Student: What surface does this nanobody cover on S-(hydroxymethyl)glutathione synthase from Gammaproteobacteria?

The target sequence is: MISGSCLCGAVKFTIKNQPKKFYRCHCSLCRRQSGVGHNLATIVKVEDFDWQTSKELISSWKKESGYRNDFCKKCGSTVPNILRGQPYVWLPLGLLNENIKADCCGDFCTDDSMVWDCVRSANSNKKAVSSLFDLLVMLNVEQAKLE

The starting nanobody is: DVQLVESGGGLVQAGGSLRVSCAASGRTFSVRVLGWFRQAPGKEREFVAAIRKSHDYTYYADSVKGRFTISRDSAKNTVYLQMNSLKPEDTAVYYCAASLGSESSLLRLPSGWNYWGQGTQVTVSS

Modelled complex:
């Protein structure tokens, strides 16, 4: 059981297990949302995620393209959100209260990287990940299909 | 120590709509998932829909997807099943259920659920 919270502590959540992997996205949308050169996030299953506070404290902003930011109404921190139509939760790793051991499984959209952001993993990709399922396999959330 | 009471069943013509409700009471804090099953005469109890209490993520049986909507009112500890475009094969006793477990794979099986209501009859005439 791992806990997480926004900056002011009004939004709280738990996840069942420690994440082992995370990814970074360097696209313009992720850079502008985070205020740094990339996002840094993982994904967990909905059955492993629980809010510990009322969802009334969470506000949403969404582009017509489907890009979404959920954030704390009080402090503005980006908080987790359920991926639309999918049984998975997107989770900014910096919200976790415990120090955990996790490795980067990949960097994506590096074509859109800022030159001053020199963070790279061995698995760097100029383009976005090809599918949510491929990302989930890289994050050790799902298993690759055999046969 | 969780009590579930269904209401809203009845007779409706094919193509019509009906909403059934389930009021939960007792030690509901430990409930993680609320859901609906149904049982037609001579058949096994089958999964219809479920909703996770914490974040309202929903699950549906393929046979009802697009026609039925599960929802809940957290203030009233009530779960609803809105049934649209009803067909005669939807005729059954509808049971409310509650689960204390987290496993998604068990939600489609009656054995994955800890508490059950008494059921409400839904009859769809042709």
């Amino acid at each position: 059981m791992i806990s997480g919270s926004c900056l002011c502590g009004a939004v709280k959540f738990t996840i069942k297990n420690q994440p082992k992997k995370f990814y970074r996205c360097h696209c313009s949308l992720c850079r502008r949302q985070s205020g740094v050169g990339h996002n840094l996030a993982t994904i967990v299953k909905v059955e492993d995620f629980d809010w510990q506070t009322s969802k009334e404290l969470i506000s949403s902003w969404k582009k017509e393209s489907g890009y979404r930011n959920d954030f704390c109404k009080k402090c503005g921190s980006t908080v987790p959100n359920i991926l639309r139509g999918q049984p998975y939760v997107w989770l900014p790793l910096g919200l976790l209260n415990e120090n955990i051991k996790a490795d980067c499984c990949g960097d994506f959209c590096t074509d859109d990287s800022m030159v001053w952001d020199c963070v790279r993993s061995a698995n760097s990709n100029k383009k976005a990940v090809s599918s949510l399922f491929d990302l989930l396999v890289m994050l050790n959330v799902e298993q690759a299909k055999l046969e | 120590d969780v009590q579930l009471v269904e209401s809203g069943g009845g007779l409706v013509q094919a193509g019509g709509s009906l909403r059934v409700s389930c009021a939960a009471s007792g030690r509901t804090f430990s409930v993680r998932v609320l859901g609906w099953f149904r049982q037609a005469p001579g058949k096994e109890r089958e999964f219809v829909a479920a909703i996770r209490k914490s974040h309202d993520y929903t699950y549906y049986a393929d046979s009802v997807k697009g026609r039925f909507t599960i929802s809940r009112d957290s203030a009233k500890n009530t779960v609803y099943l809105q049934m649209n475009s009803l067909k005669p094969e939807d005729t059954a006793v509808y049971y409310c259920a509650a689960s204390l477990g987290s496993e998604s794979s068990l939600l489609r099986l009656p054995s994955g659920w800890n508490y059950w209501g008494q059921g409400t009859q839904v009859t769809v005439s042709s």

Tutor: It covers the target's helical V46 and E47, the strand from F49 to W51, and loop residues K55, I82, Q86 and P87. The binder's CDR2 lies across this mix of hydrophobic and charged groups, while CDR1 reaches the target's D50 and CDR3 its E47. Numbering is sequential along each chain, not an antibody scheme. All structures here are computed, and each outcome comes from comparing predicted interfaces rather than from measurement.

Student: What does the binder mutant R32->S/S54->K do?

Tutor: It is predicted to impair binding severely, and no reliable complex emerges. R32 in CDR1 had a salt bridge to the target's D50, while S54 in CDR2 lay against D50 and hydrogen-bonded to the target's W51 backbone. Losing the charge pair or crowding the strand with lysine could each be responsible.

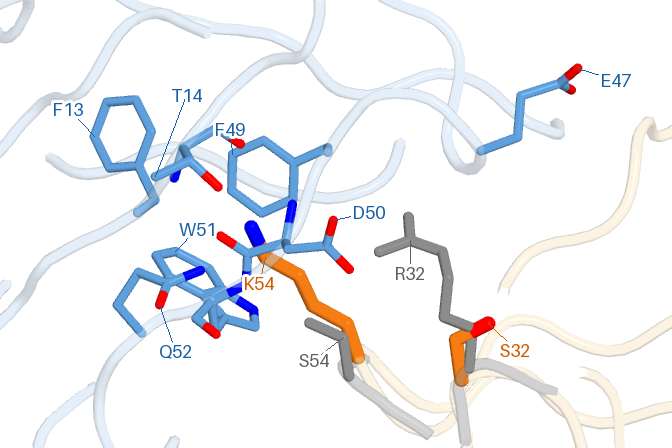
R32->S/S54->K is overlaid on the earlier pose near the target's E47, F49, D50 and W51, with old side chains gray, new ones orange and target residues blue. These views use one predicted model apiece and draw its polar contacts as dashes; a bond that most other predictions lack is treated as absent in the text.

Student: What about R32->K/E103->K?

Tutor: Computed binding goes up, making this the best design so far, and both edits carry forward. K32 keeps the salt bridge to the target's D50. In CDR3, E103 sat close to the target's similarly charged E47, whereas K103 only grazes it. Relief of that repulsion is a plausible reason, though neither edit is tested alone.

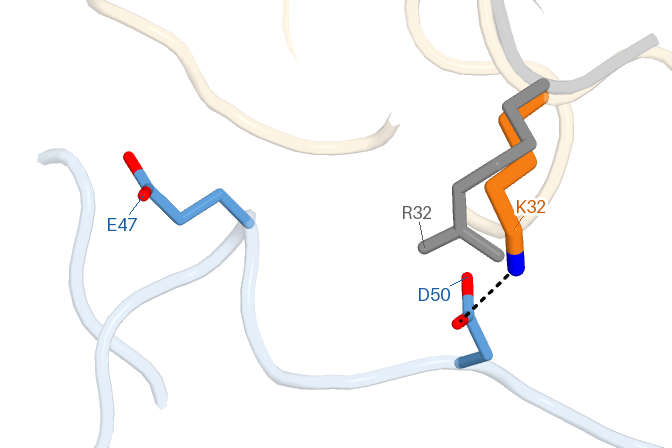
R32->K is shown with the target's E47 and D50.

Student: And H55->F, in CDR2?

Tutor: This is predicted to improve binding, and it joins the best design so far. Histidine hydrogen-bonded to the target's V46 and F49 backbone and touched V46, F49 and I82. Phenylalanine gives up those bonds but nestles among the target's F49, W51, N81, I82 and V89. That largely hydrophobic pocket seems to prefer a nonpolar ring.

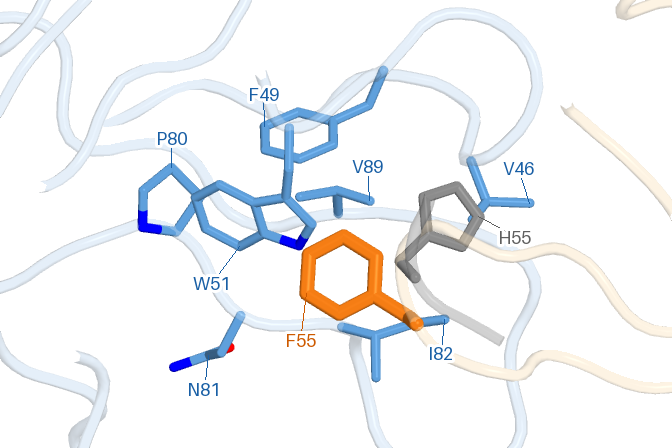
H55->F is shown among the target's V46, F49, W51, P80, N81, I82 and V89.

Student: How does R52->A/K103->N fare?

Tutor: Computed binding drops sharply, with no dependable placement for the binder. R52 in CDR2 rested on the target's V46 and E47, and alanine is too short to cover them. Since K103 made so little contact, I suspect position 52, but the edits aren't separated.

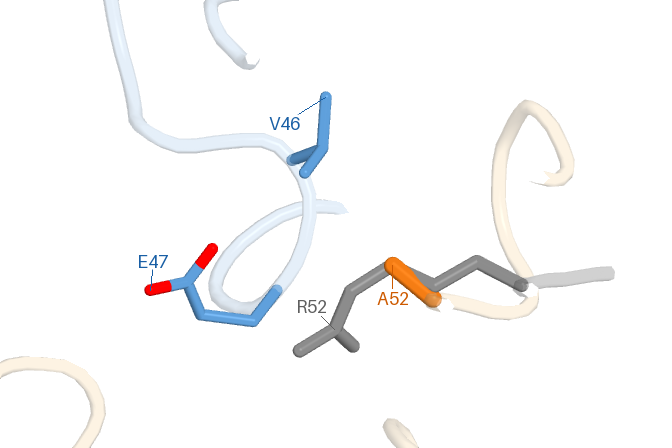
R52->A is shown beside the target's V46 and E47.

Student: What happens with F55->V/Y57->F?

Tutor: The pair is predicted to impair binding greatly. V55 touches only the target's V46 and F49, leaving the rest of the pocket. F57, also in CDR2, keeps tyrosine's contacts with the target's I82, Q86 and P87 and adds V46. The underfilled pocket looks the likelier cause, although the lost hydroxyl could matter too.

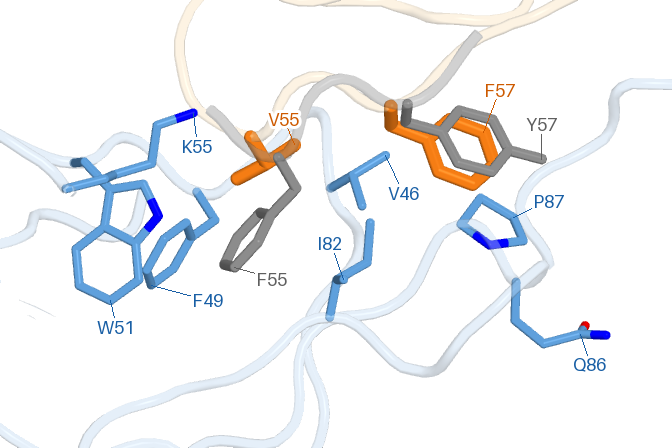
F55->V/Y57->F is shown with the target's V46, F49, W51, I82, Q86 and P87.

Student: And K32->R/R52->I?

Tutor: Computed binding goes down a long way. R32 retains the salt bridge and also leans against the target's D50, while I52 still touches the target's V46 and E47. The binder's K53 loses a backbone hydrogen bond to the target's K55, but the contacts don't really explain so large a fall.

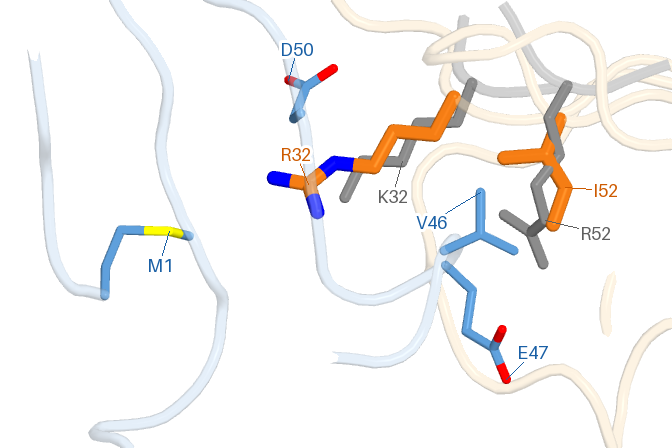
K32->R/R52->I is shown near the target's V46, E47 and D50.

Student: What comes of D56->E/Y57->A, both in CDR2?

Tutor: A large loss of binding is predicted. D56 hardly reached the target's K55, and the longer E56 forms a salt bridge with it. But A57 touches only the target's V46, abandoning I82, Q86 and P87. The new charge pair apparently can't make up for the missing ring.

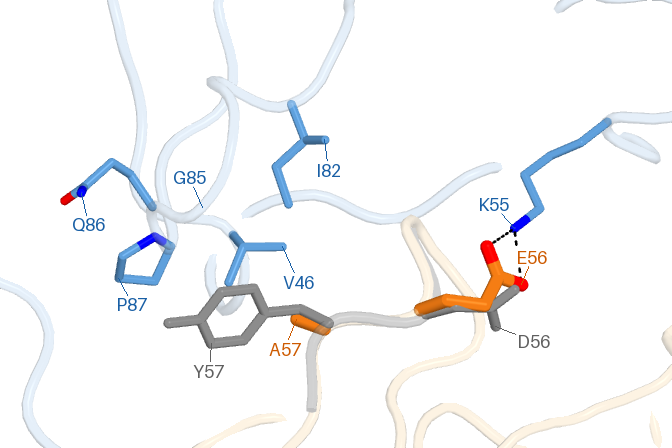
D56->E/Y57->A is shown with the target's V46, K55, I82, Q86 and P87.

Student: Suppose it is D56->E/S104->T instead?

Tutor: Computed binding is about level, so neither edit is kept. E56 again pairs with the target's K55. In CDR3, T104 preserves serine's hydrogen bonds to the target's E47 and adds contact with K145 and L146 in the target's tail. Since E56 is tolerated here, Y57->A probably caused the previous loss.

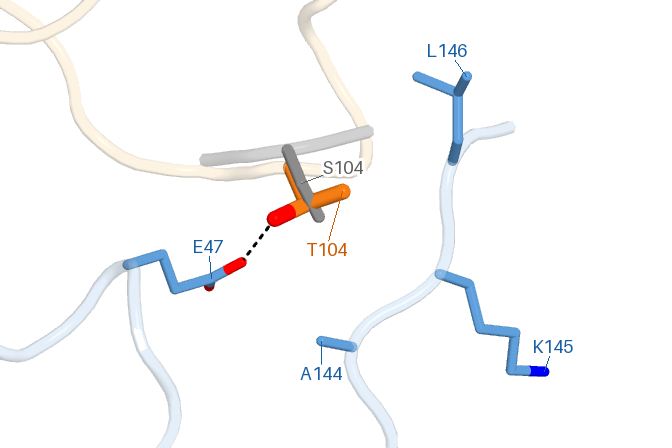
S104->T is shown with the target's E47, A144, K145 and L146.

Student: What does Y57->K/S102->N do?

Tutor: It is predicted to impair binding heavily, leaving no trustworthy pose. Y57 lay across the target's I82, Q86 and P87, and a flexible, charged lysine may substitute poorly for its flat ring. S102 in CDR3 touched the target's E47, so that edit could contribute too.

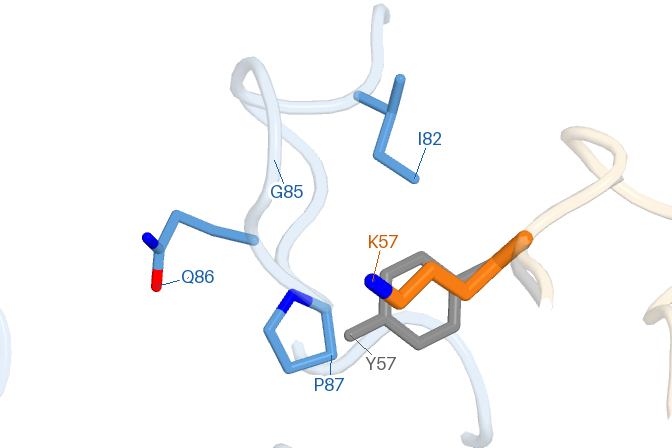
Y57->K is shown by the target's I82, G85, Q86 and P87.

Student: And S54->T/Y57->A?

Tutor: Computed binding falls steeply, and the binder's position becomes uncertain. The ring at 57 is gone again. S54 made backbone hydrogen bonds to the target's W51 and K55, which a branched threonine might disturb, but its share of the loss is unknown.

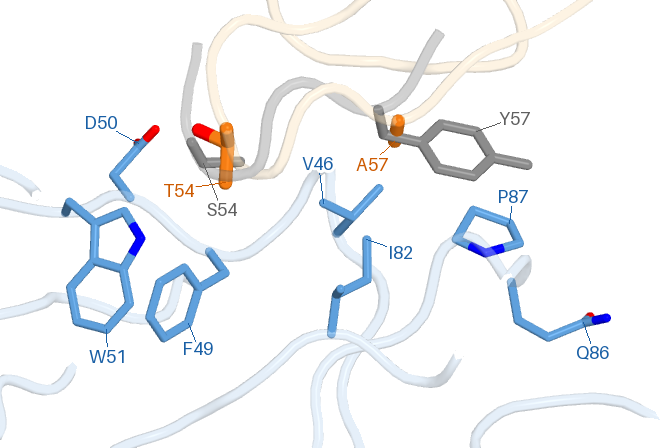
S54->T/Y57->A is shown near the target's F49, D50, W51, I82, Q86 and P87.

Student: How about D56->N/Y57->L/K103->S/S104->I?

Tutor: Binding is predicted to be far weaker, with no credible complex. D56 and K103 had only marginal contacts. Leucine replaces the ring on the target's I82, Q86 and P87, and isoleucine removes the hydroxyl that bonded to the target's E47. Hydrophobicity alone may not suffice at 57, though these simultaneous edits can't establish that.

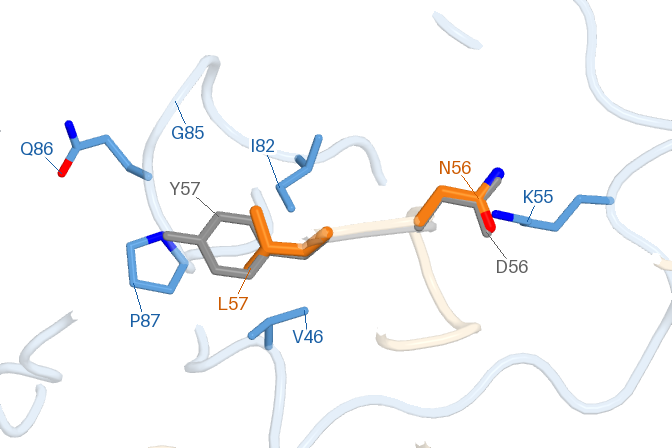
D56->N/Y57->L is shown with the target's K55, I82, Q86 and P87.

Student: What does S104->V do alone?

Tutor: Computed binding is essentially unchanged, and serine stays. Valine loses the side-chain hydrogen bond to the target's E47, keeps the backbone one, and rests against the target's E47, K145 and L146. The hydroxyl seems dispensable, or the added packing offsets its loss.

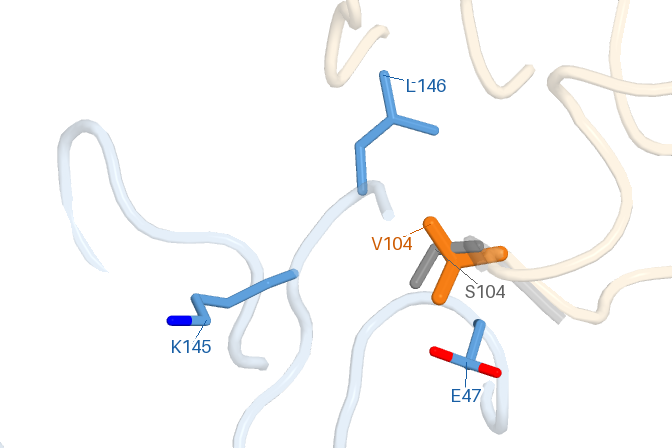
S104->V is shown with the target's E47, K145 and L146.

Student: And S54->G/F55->S/Y57->R/S104->M?

Tutor: Together they are predicted to impair binding drastically, and no convincing pose remains. The binder loses both the ring in the target's F49 and W51 pocket and the ring on its P87 loop. That could be enough, though glycine may also loosen CDR2 and methionine may crowd the target's E47.

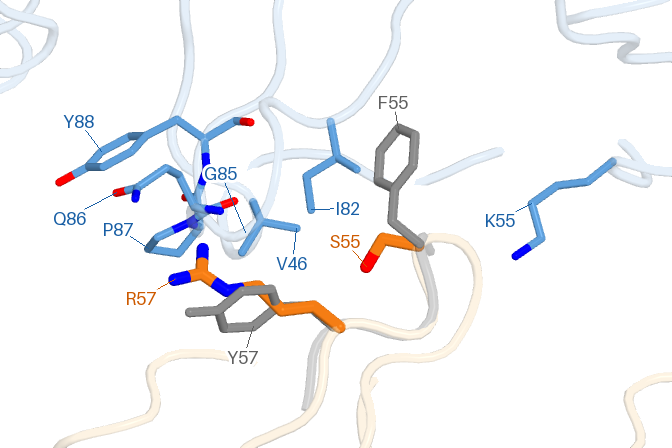
F55->S/Y57->R is overlaid on the earlier pose near the target's V46, K55, I82, Q86 and P87.

Student: What about S54->M/S104->H?

Tutor: Computed binding plunges, again without a reliable structure. Both serines made close hydrogen bonds, S54 to the target's W51 and K55, and S104 to its E47. Larger side chains may not fit at one or both places.

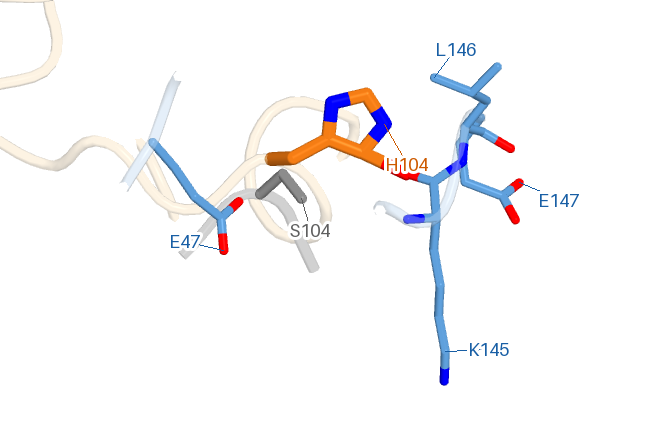
S104->H is shown with the target's E47, K145, L146 and E147.

Student: How does K32->R/R52->Y/L106->T/G112->S fare?

Tutor: It is predicted to improve binding and becomes the best design so far, with all its edits kept. R32 lies against the target's D50 and maintains the salt bridge, while Y52 takes over the contact with the target's V46 and E47. In CDR3, T106 newly brushes the target's L146, and position 112 has no consistent contact before or after. The binder's framework F47 and CDR2 Y59 now meet L146 too, and Y59 hydrogen-bonds to the target's A144 backbone. This mutant alone can't apportion the credit.

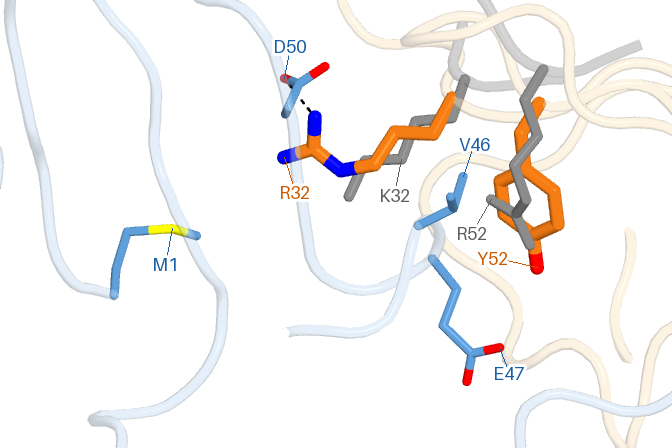
K32->R/R52->Y is shown near the target's V46, E47 and D50.

Student: And Y52->I/K103->P/S105->A/W113->Y?

Tutor: Computed binding goes down dramatically, with no well-defined pose. Y52 covered the target's V46 and E47, and isoleucine there also featured in an earlier large loss. In CDR3, K103 made little contact and W113 none that persisted, but proline could bend the loop and disrupt S105's backbone bond to the target's K145. The cause stays open.

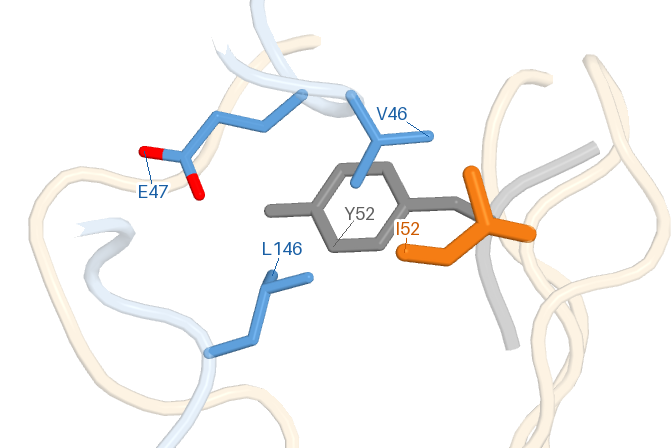
Y52->I is shown with the target's V46, E47 and L146.

Student: What does Y52->R do by itself?

Tutor: It is predicted to impair binding, so tyrosine stays. Arginine still touches the target's V46 and E47, but the binder's S54 loses its backbone bonds to the target's W51 and K55, and Y59 loses its bond to A144, despite some new contacts elsewhere. This isolates a benefit of tyrosine, whose rigid ring may seat CDR2 better.

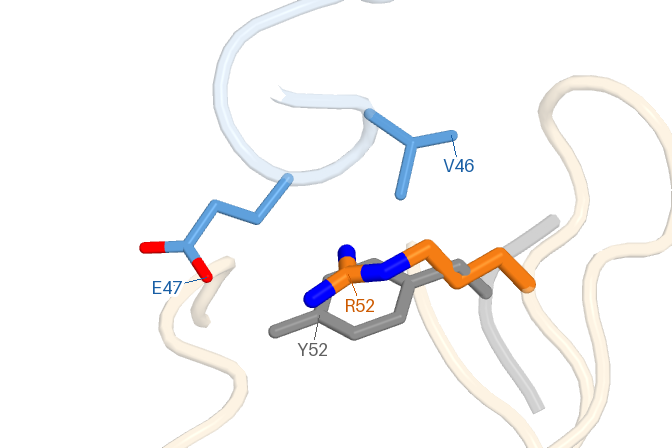
Y52->R is shown beside the target's V46 and E47.

Student: Which design is best overall?

Tutor: The one carrying R52->Y/H55->F/E103->K/L106->T/G112->S, with R32 restored. Its interface is confidently modelled, and its computed binding is far above the starting design's.

Its sequence is: DVQLVESGGGLVQAGGSLRVSCAASGRTFSVRVLGWFRQAPGKEREFVAAIYKSFDYTYYADSVKGRFTISRDSAKNTVYLQMNSLKPEDTAVYYCAASLGSKSSTLRLPSSWNYWGQGTQVTVSS

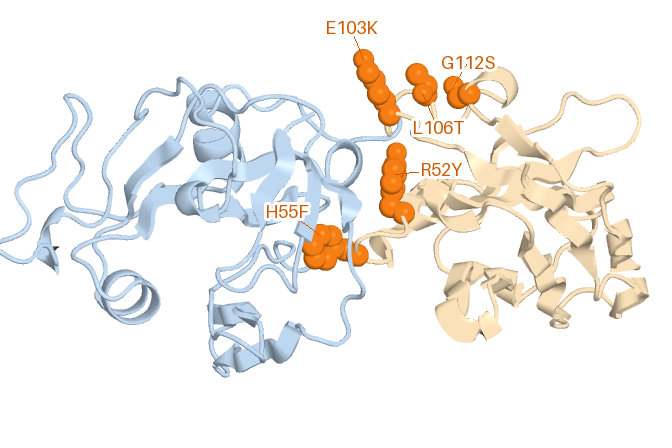
The final complex shows the target in pale blue and the binder in pale orange, with side chains that differ from the start as orange spheres.

Student: So what does this target want from a binder?

Tutor: The predictions favor aromatic side chains in CDR2: tyrosine at 52 over the target's V46 and E47, phenylalanine at 55 in the pocket lined by F49, W51, I82 and V89, and tyrosine at 57 on I82, Q86 and P87. The evidence is cleanest at 52 and 55, where single edits isolate the effect.

Around that core, they favor arginine or lysine at 32 facing the target's D50, serine at 54 beside the strand, and a small residue at 104 bonding to E47 through its backbone. The binder's F47, Y59, L107 and R108 gather around the target's L146, and R108 pairs with E147, though no edit tests those positions.

They argue against shrinking the rings, and more tentatively against bulk at 54 or 104 and an acidic residue at 103 near the target's E47. An extra salt bridge or packing contact does not by itself guarantee better computed binding.